Side-chain replacements in a minibinder against a DUF4468 domain-containing protein

The site on this target posed a problem of mixed chemistry. A short strand and its flanking loops placed isoleucines and a tyrosine among acidic side chains, with helices close by. A partner had to cover the nonpolar patches without stranding the neighbouring charges away from water. The target was a DUF4468 domain-containing protein from unclassified Bacteroidota, possibly just one domain of it, and the binder was an 87-residue minibinder. All structures and binding outcomes described here were computed, and none was measured.

Target sequence: MKKLLMLSIALLIASTGFSQKIKLISGSLSSVKGEDVLEIQFTYDNMRVGKMTEEDYVRDKRAEADKKDGDGGDRWHNAWLADRDNRFEPKFIELFNKYAAKADIIVDQYREDTKYIMVVNTYFIEPGFNVGISSKPAFVNMKISFVERSNPDRPVAVFDIIQARGSTAFDLGHRVQESYALAGKKFGAAMKKFLK

Starting binder sequence: MIVKNPDKKSSVTYDGKEYPLEDRITFPDGIVVEFKADGKTYNLTATYLERKDGKKTLKSITVKNANIPEIVLYKDGKEIARKRRRR

Modelled complex:
């Protein structure tokens, strides 16, 4: 009986190793109904990149870039951080707003006038690769928390976004940018269901 | 508020049209925008949902290469959005 029930629950959650999944971890969006706009915030704390911590990944990539050019590591590191503001976050927002508008809701950054905040934590990046004859797409995993601005330590809802697939482009930033696009698209499209 | 052009060409885009950068613009659909300047150059986009005749449309105003960290939108004299980029 318990084994059959546990197996049924696992099947309902779907296979974690294949396509992007959206999983409700806790709470609900019932209190968010009627809001037109949420502030969105992005965080990257305690993030892993492939099989490494972000710190180790950055160290290795900086070292690799320094071999090509004396300040290549600094340039690579600055681009790695700048991609968040210039590529990743805007792409998530663009696609989320396109697909969540039918549910009467949008997100925007730097909006201190909203009652609720959508916090997108990226906790895992698969950077992928492309060497011409061989490639691997990027993907990201995200925890999305909805918090009331007046009570930020107690989310009203928490979701897990698993394996949002990116591109196989030569450029790392593009590969990951497209992961954020897919995550935004799929989560935005799901908002109508979650706001019931 | 005084809006000054930065070293690069500033631009304001709304509803597919380009406008000269001024500290306050009244658009043809009745939306009014105010820009608040400081000393840095930004690219900002403010987005809102327009509700008209039962239809919802995403609309946005984009300001490029301007010393404007804050955008405020009004409709019929009422503030409908305020965006302020933190330093």

The starting model met the target through three strands and a tail. On binder strand 5, T47 lay against target I106, L49 covered target D104, I105 and I106, and R51 formed a salt bridge with target D36. On strand 6, K56 paired with target D104, and L58 rested against target N97 and I106. Strand 8 and the tail supplied a basic run, R82 through R86, that reached target D85, D108 and Y110 through E112. Each round made replacements in the binder and compared the result with the working design, meaning the best one up to that point.

Round 1. K83V gave a poorer predicted binder. On binder strand 8, the lysine had lain along target D108 and Y110 and formed a salt bridge with D108. Valine is short and uncharged, so it could offer neither the reach nor the ion pair. The variant could not be placed reliably on the target, which left the loss of those interactions as a likely but inferred cause. The starting sequence remained the working design.

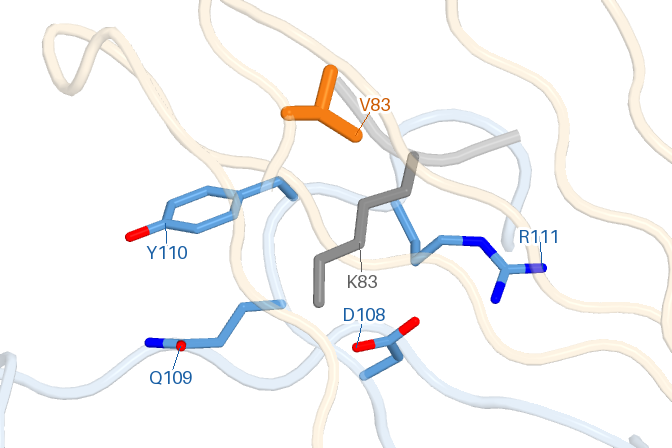
K83V laid onto the earlier design's pose near target D108, Q109, Y110 and R111, with the old side chain gray, the new one orange and the target's residues blue. Throughout, dashed lines are the polar contacts of just the one model drawn; the text goes by what most predictions agree on, which may be fewer bonds.

Round 2. K56L and L58R together made the binder a poorer one in the prediction, and both were dropped. On strand 6, K56 had paired with target D104, while L58 had touched target N97 and I106. The replacements reversed that pattern, removing a positive charge beside an aspartate and adding one beside an isoleucine. Either mismatch could have mattered, and the model gave no dependable arrangement in which to examine them.

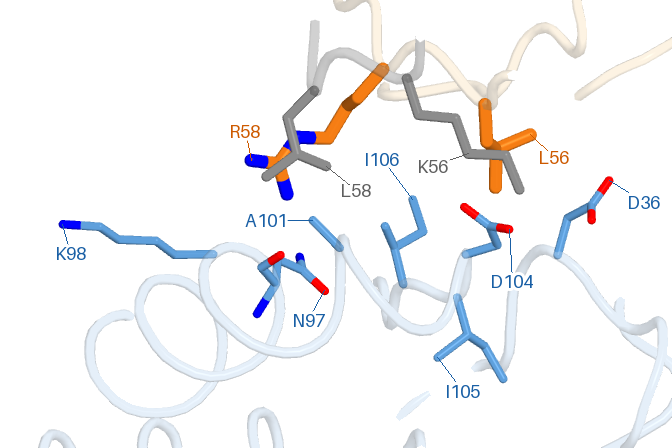
K56L and L58R among target D36, N97, K98, A101, D104, I105 and I106.

Round 3. Y48L left predicted binding about the same. Both tyrosine and leucine at this strand 5 position only grazed target I106, so the aromatic ring appeared to contribute little to the interface. Elsewhere, the backbone of binder R82 gained a hydrogen bond to target D113, and binder L49 lost its contact with I106. These shifts brought no net advantage, and the working design kept its tyrosine.

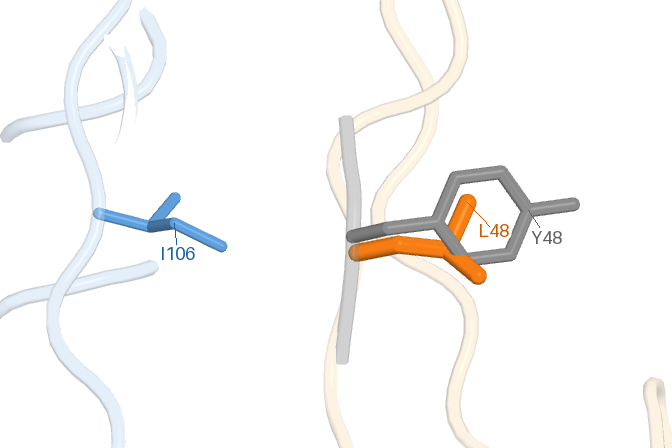
Y48L beside target I106.

Round 4. With K56Y and L58V, the design became a poorer predicted binder. Tyrosine could not reproduce the lysine's salt bridge to target D104. Valine kept position 58 nonpolar but was shorter than the leucine that had reached target N97 and I106. The variant's position on the target was uncertain, so lost charge and lost reach were both plausible explanations. Neither replacement was kept.

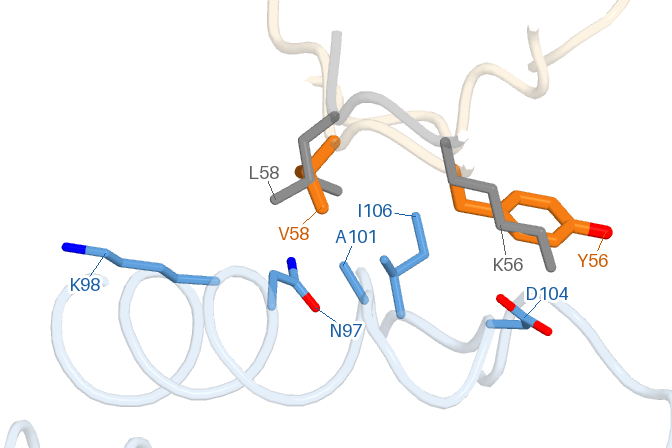
K56Y and L58V with target N97, K98, A101, D104 and I106.

Round 5. K56N with L58Q also yielded a poorer predicted binder and was set aside. Neutral amides can form hydrogen bonds, but asparagine lacked the length and charge with which K56 had met target D104, and glutamine put a polar tip where L58 had covered target I106. No trustworthy complex emerged. The strand 6 results were consistent with a preference for the original lysine and leucine, although the paired changes could not show which mattered more.

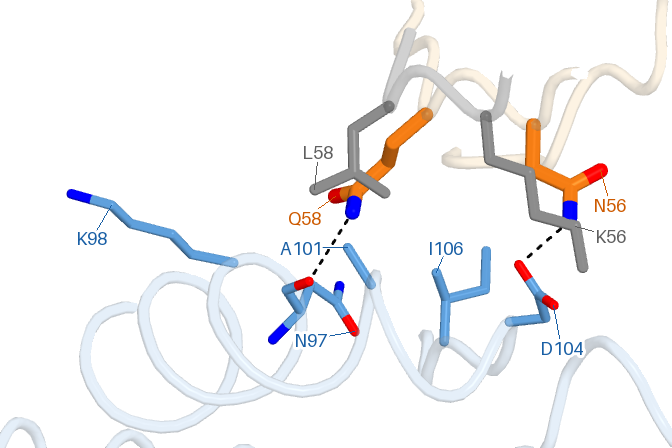
K56N and L58Q near target N97, K98, A101, D104 and I106.

Round 6. R51K and I80V produced a poorer predicted binder. R51 on strand 5 had formed a salt bridge with target D36, whereas I80 on strand 8 had only brushed target R111. Lysine preserved the charge but gave up arginine's longer reach and broad guanidinium group, which can hold a carboxylate particularly well. That was a possible cause, but the variant had no well-defined placement and an effect of the smaller valine could not be excluded. The working design was unchanged.

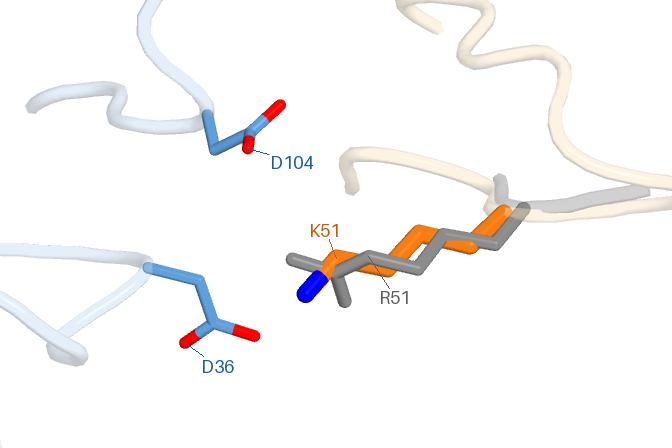
R51K with target D36 and D104.

Round 7. After L58E and K83L, the model again indicated a poorer binder. Glutamate put a negative charge where leucine had met target N97 and I106, on an already acidic surface. Leucine at 83 offered more length than the earlier valine but still could not form the salt bridge to target D108. Both replacements made the binder less positive, which may have contributed, though the complex was too uncertain to confirm it. Both were discarded.

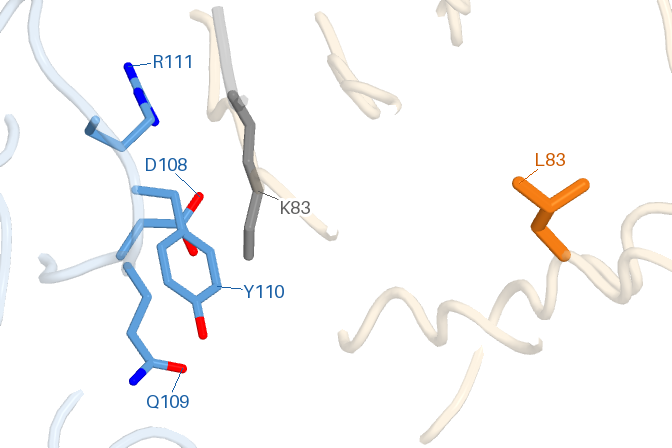
K83L superimposed on the earlier design's pose, beside target D108, Q109, Y110 and R111.

Round 8. A46D combined with I80N was a poorer predicted binder. The original residues had made only marginal contacts, A46 on strand 5 with target D108 and I80 on strand 8 with target R111. An aspartate near D108 could have caused repulsion, and both new residues are generally less comfortable in strands than those they replaced. With no reliable model of the bound variant, these remained conjectures, and the pair was not carried forward.

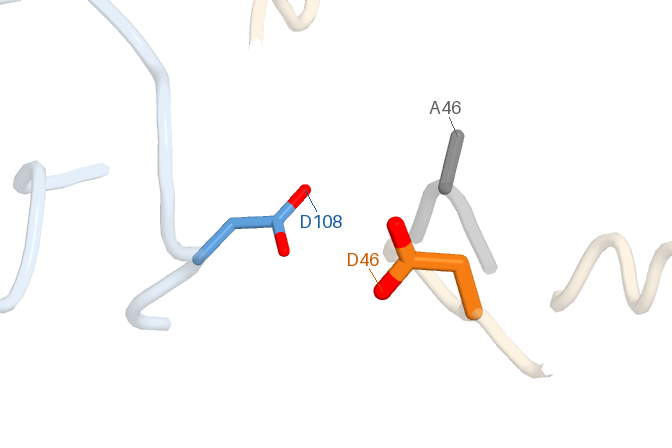
A46D placed on the earlier design's pose next to target D108.

Round 9. T47Q made a poorer predicted binder, so threonine stayed. This strand 5 residue had lain against target I106. Glutamine replaced a compact, strand-friendly side chain with a flexible one ending in a polar amide, which was probably a worse match for the nonpolar surface nearby. The prediction did not settle on a bound arrangement, so no new contacts could be assigned.

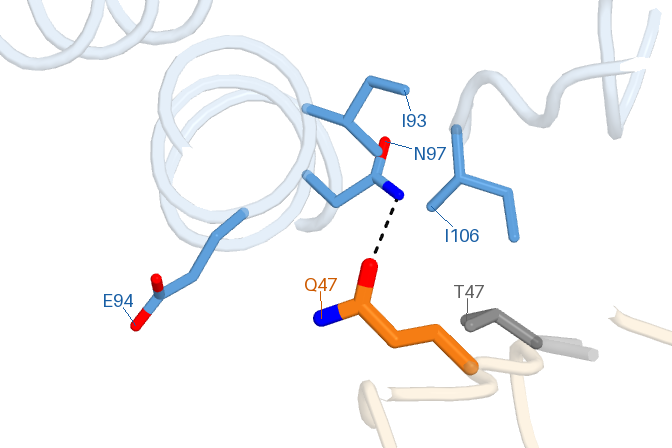
T47Q among target I93, E94, N97 and I106.

Round 10. A46V and T47F gave a far better predicted binder. Threonine at 47 had touched target I106, whereas phenylalanine lay against I93 on a target helix and D108 on the target strand. The backbone at 47 also formed hydrogen bonds to target D108 and R111. V46 remained at the margin, lightly touching D108, as alanine had, and now R111 as well. The ring plausibly supplied a broad nonpolar contact while valine favored the strand conformation. Position 47 showed the larger change in contacts, but the gain belonged to the pair, and both entered the working design.

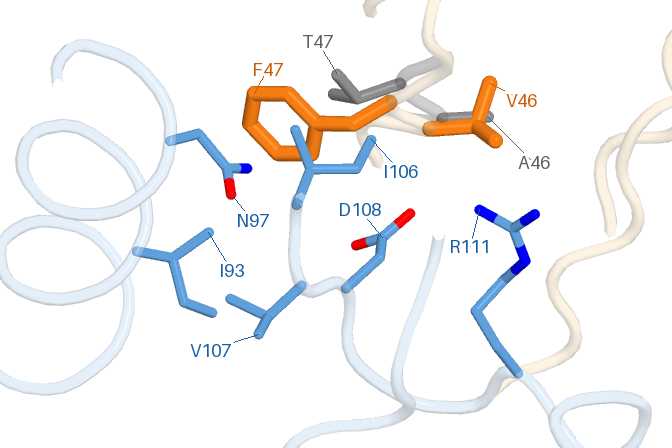
A46V and T47F with target I93, N97, I106, V107, D108 and R111.

Round 11. A37S and T45V turned the working design into a far poorer predicted binder. Loop position 37 had no persistent target contact as either alanine or serine, and strand 5 position 45 only skimmed target D108 as either threonine or valine. Binder F47 gained a contact with target N97, while binder K83 lost one with target Q109. These small changes did not explain so large a decline. Neither replacement was retained.

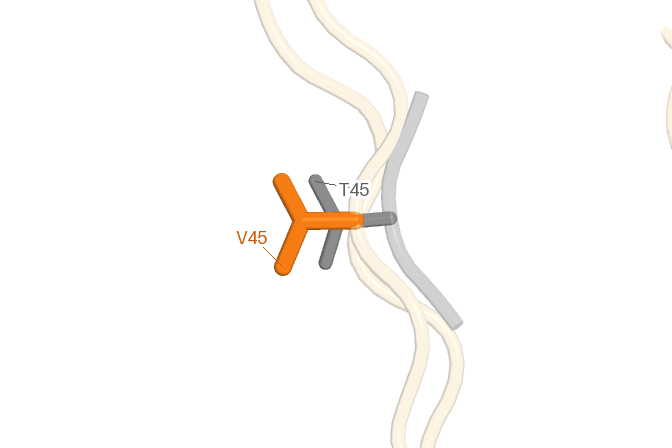
T45V, with no target residue close enough to be drawn.

Round 12. K83V, now made in the design carrying V46 and F47, was a far poorer predicted binder. In that background the lysine ran alongside target D108, Q109, Y110 and R111 and still formed its salt bridge with D108. With valine there, the binder again lacked a credible position on the target. The improved strand 5 did not compensate, which supported a need for lysine's length, its charge or both. K83 stayed.

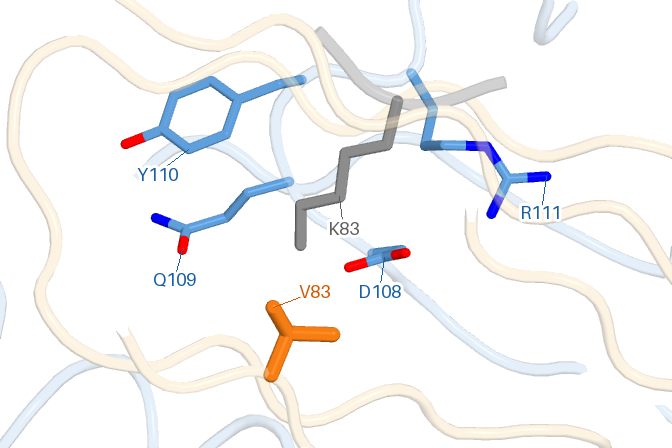
K83V overlaid on the earlier design's pose, alongside target D108, Q109, Y110 and R111.

Round 13. F47L with L58Y resulted in a far poorer predicted binder. Leucine at 47 kept the backbone hydrogen bonds to target D108 and R111 and touched D108 and I106, but it did not reach I93. Tyrosine at 58 kept the I106 contact, gave up target N97, met target A101 and I105, and formed a hydrogen bond to the backbone of I105. Meanwhile, binder L49 lost target I105 and I106 and gained D36, and binder K83 lost target Q109. The missing I93 contact or displacement of L49 by the bulky tyrosine may have outweighed the new hydrogen bond, but the two could not be separated. F47 and L58 were kept.

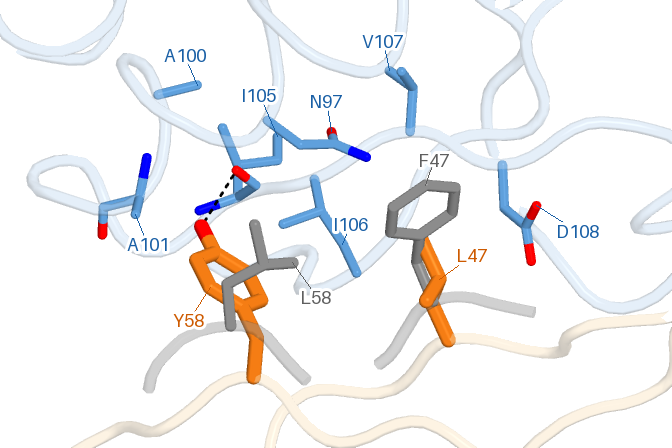
F47L and L58Y among target N97, A100, A101, I105, I106, V107 and D108.

Round 14. D38E gave a better predicted binder and joined the working design. The replacement lengthened an acidic side chain in a binder loop by one methylene group. Neither aspartate nor glutamate made lasting contact with the target, so the contacts did not account for the improvement. An indirect effect on the loop was possible.

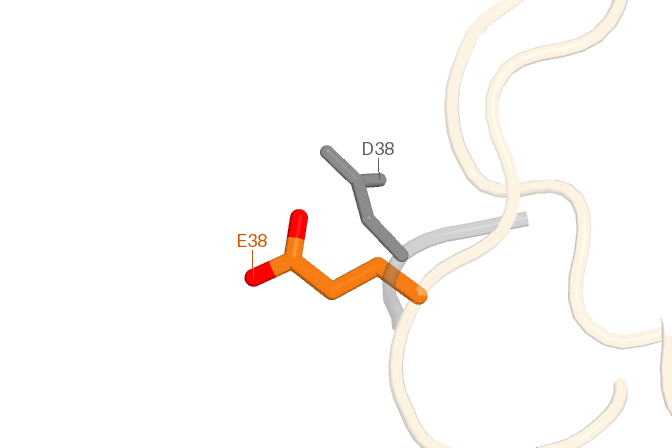
D38E, with no target residue near enough to appear.

Round 15. R82L and R84A left a far poorer predicted binder and were not adopted. Both strand 8 arginines had engaged the target through their main chains, R82 with a hydrogen bond to target R111 and R84 with one to the backbone of target Y110. Leucine and alanine could in principle make the same bonds, yet the variant could not be positioned with any certainty. The arginines may have supported the strand's geometry or added general attraction to the acidic surface.

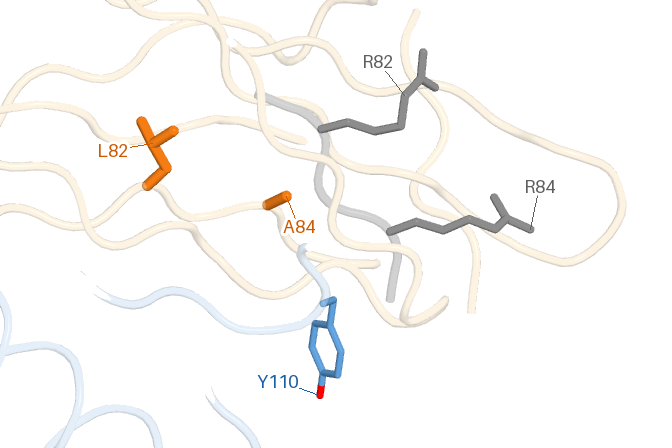
R82L and R84A set onto the earlier design's pose near target Y110.

The best design overall was the one from round 14, carrying D38E, A46V and T47F. It was a far better predicted binder than the starting sequence, and its interface was modelled with confidence.

Final binder sequence: MIVKNPDKKSSVTYDGKEYPLEDRITFPDGIVVEFKAEGKTYNLTVFYLERKDGKKTLKSITVKNANIPEIVLYKDGKEIARKRRRR

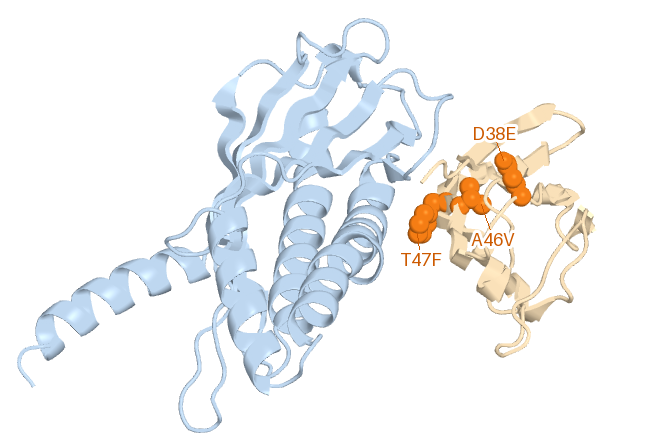
The whole final complex, with the target pale blue, the binder pale orange and the side chains that differ from the start shown as orange spheres.

Taken together, the predictions favored a nonpolar centre bordered by long, positively charged side chains. At the centre, they favored phenylalanine at binder position 47, reaching target I93 while its backbone bonded to D108 and R111, with valine beside it at 46. Binder leucines at 49 and 58 covered the target surface around I106, although L49 itself was never varied.

At the border, the clearest evidence was for binder K83, which paired with target D108 and lay along Q109 and Y110. In the final model, binder R51 and K56 both formed salt bridges with target D36, and K56 still touched D104. Binder R82 and R84 supplied backbone hydrogen bonds, while the untested R85 and R86 paired with target D85 and E112. Binder E79 sat near target D113, a like-charge contact that was also left untested. Away from the interface, glutamate was preferred to aspartate at binder position 38 for reasons the contacts did not reveal.

The predictions argued against valine at binder position 83 and glutamine at 47, each tested alone. From paired replacements, they more tentatively discouraged removing the binder's basic side chains, adding acids near the target's aspartates, shrinking the ring at 47, or exchanging L58 for a polar, charged, smaller or bulkier residue.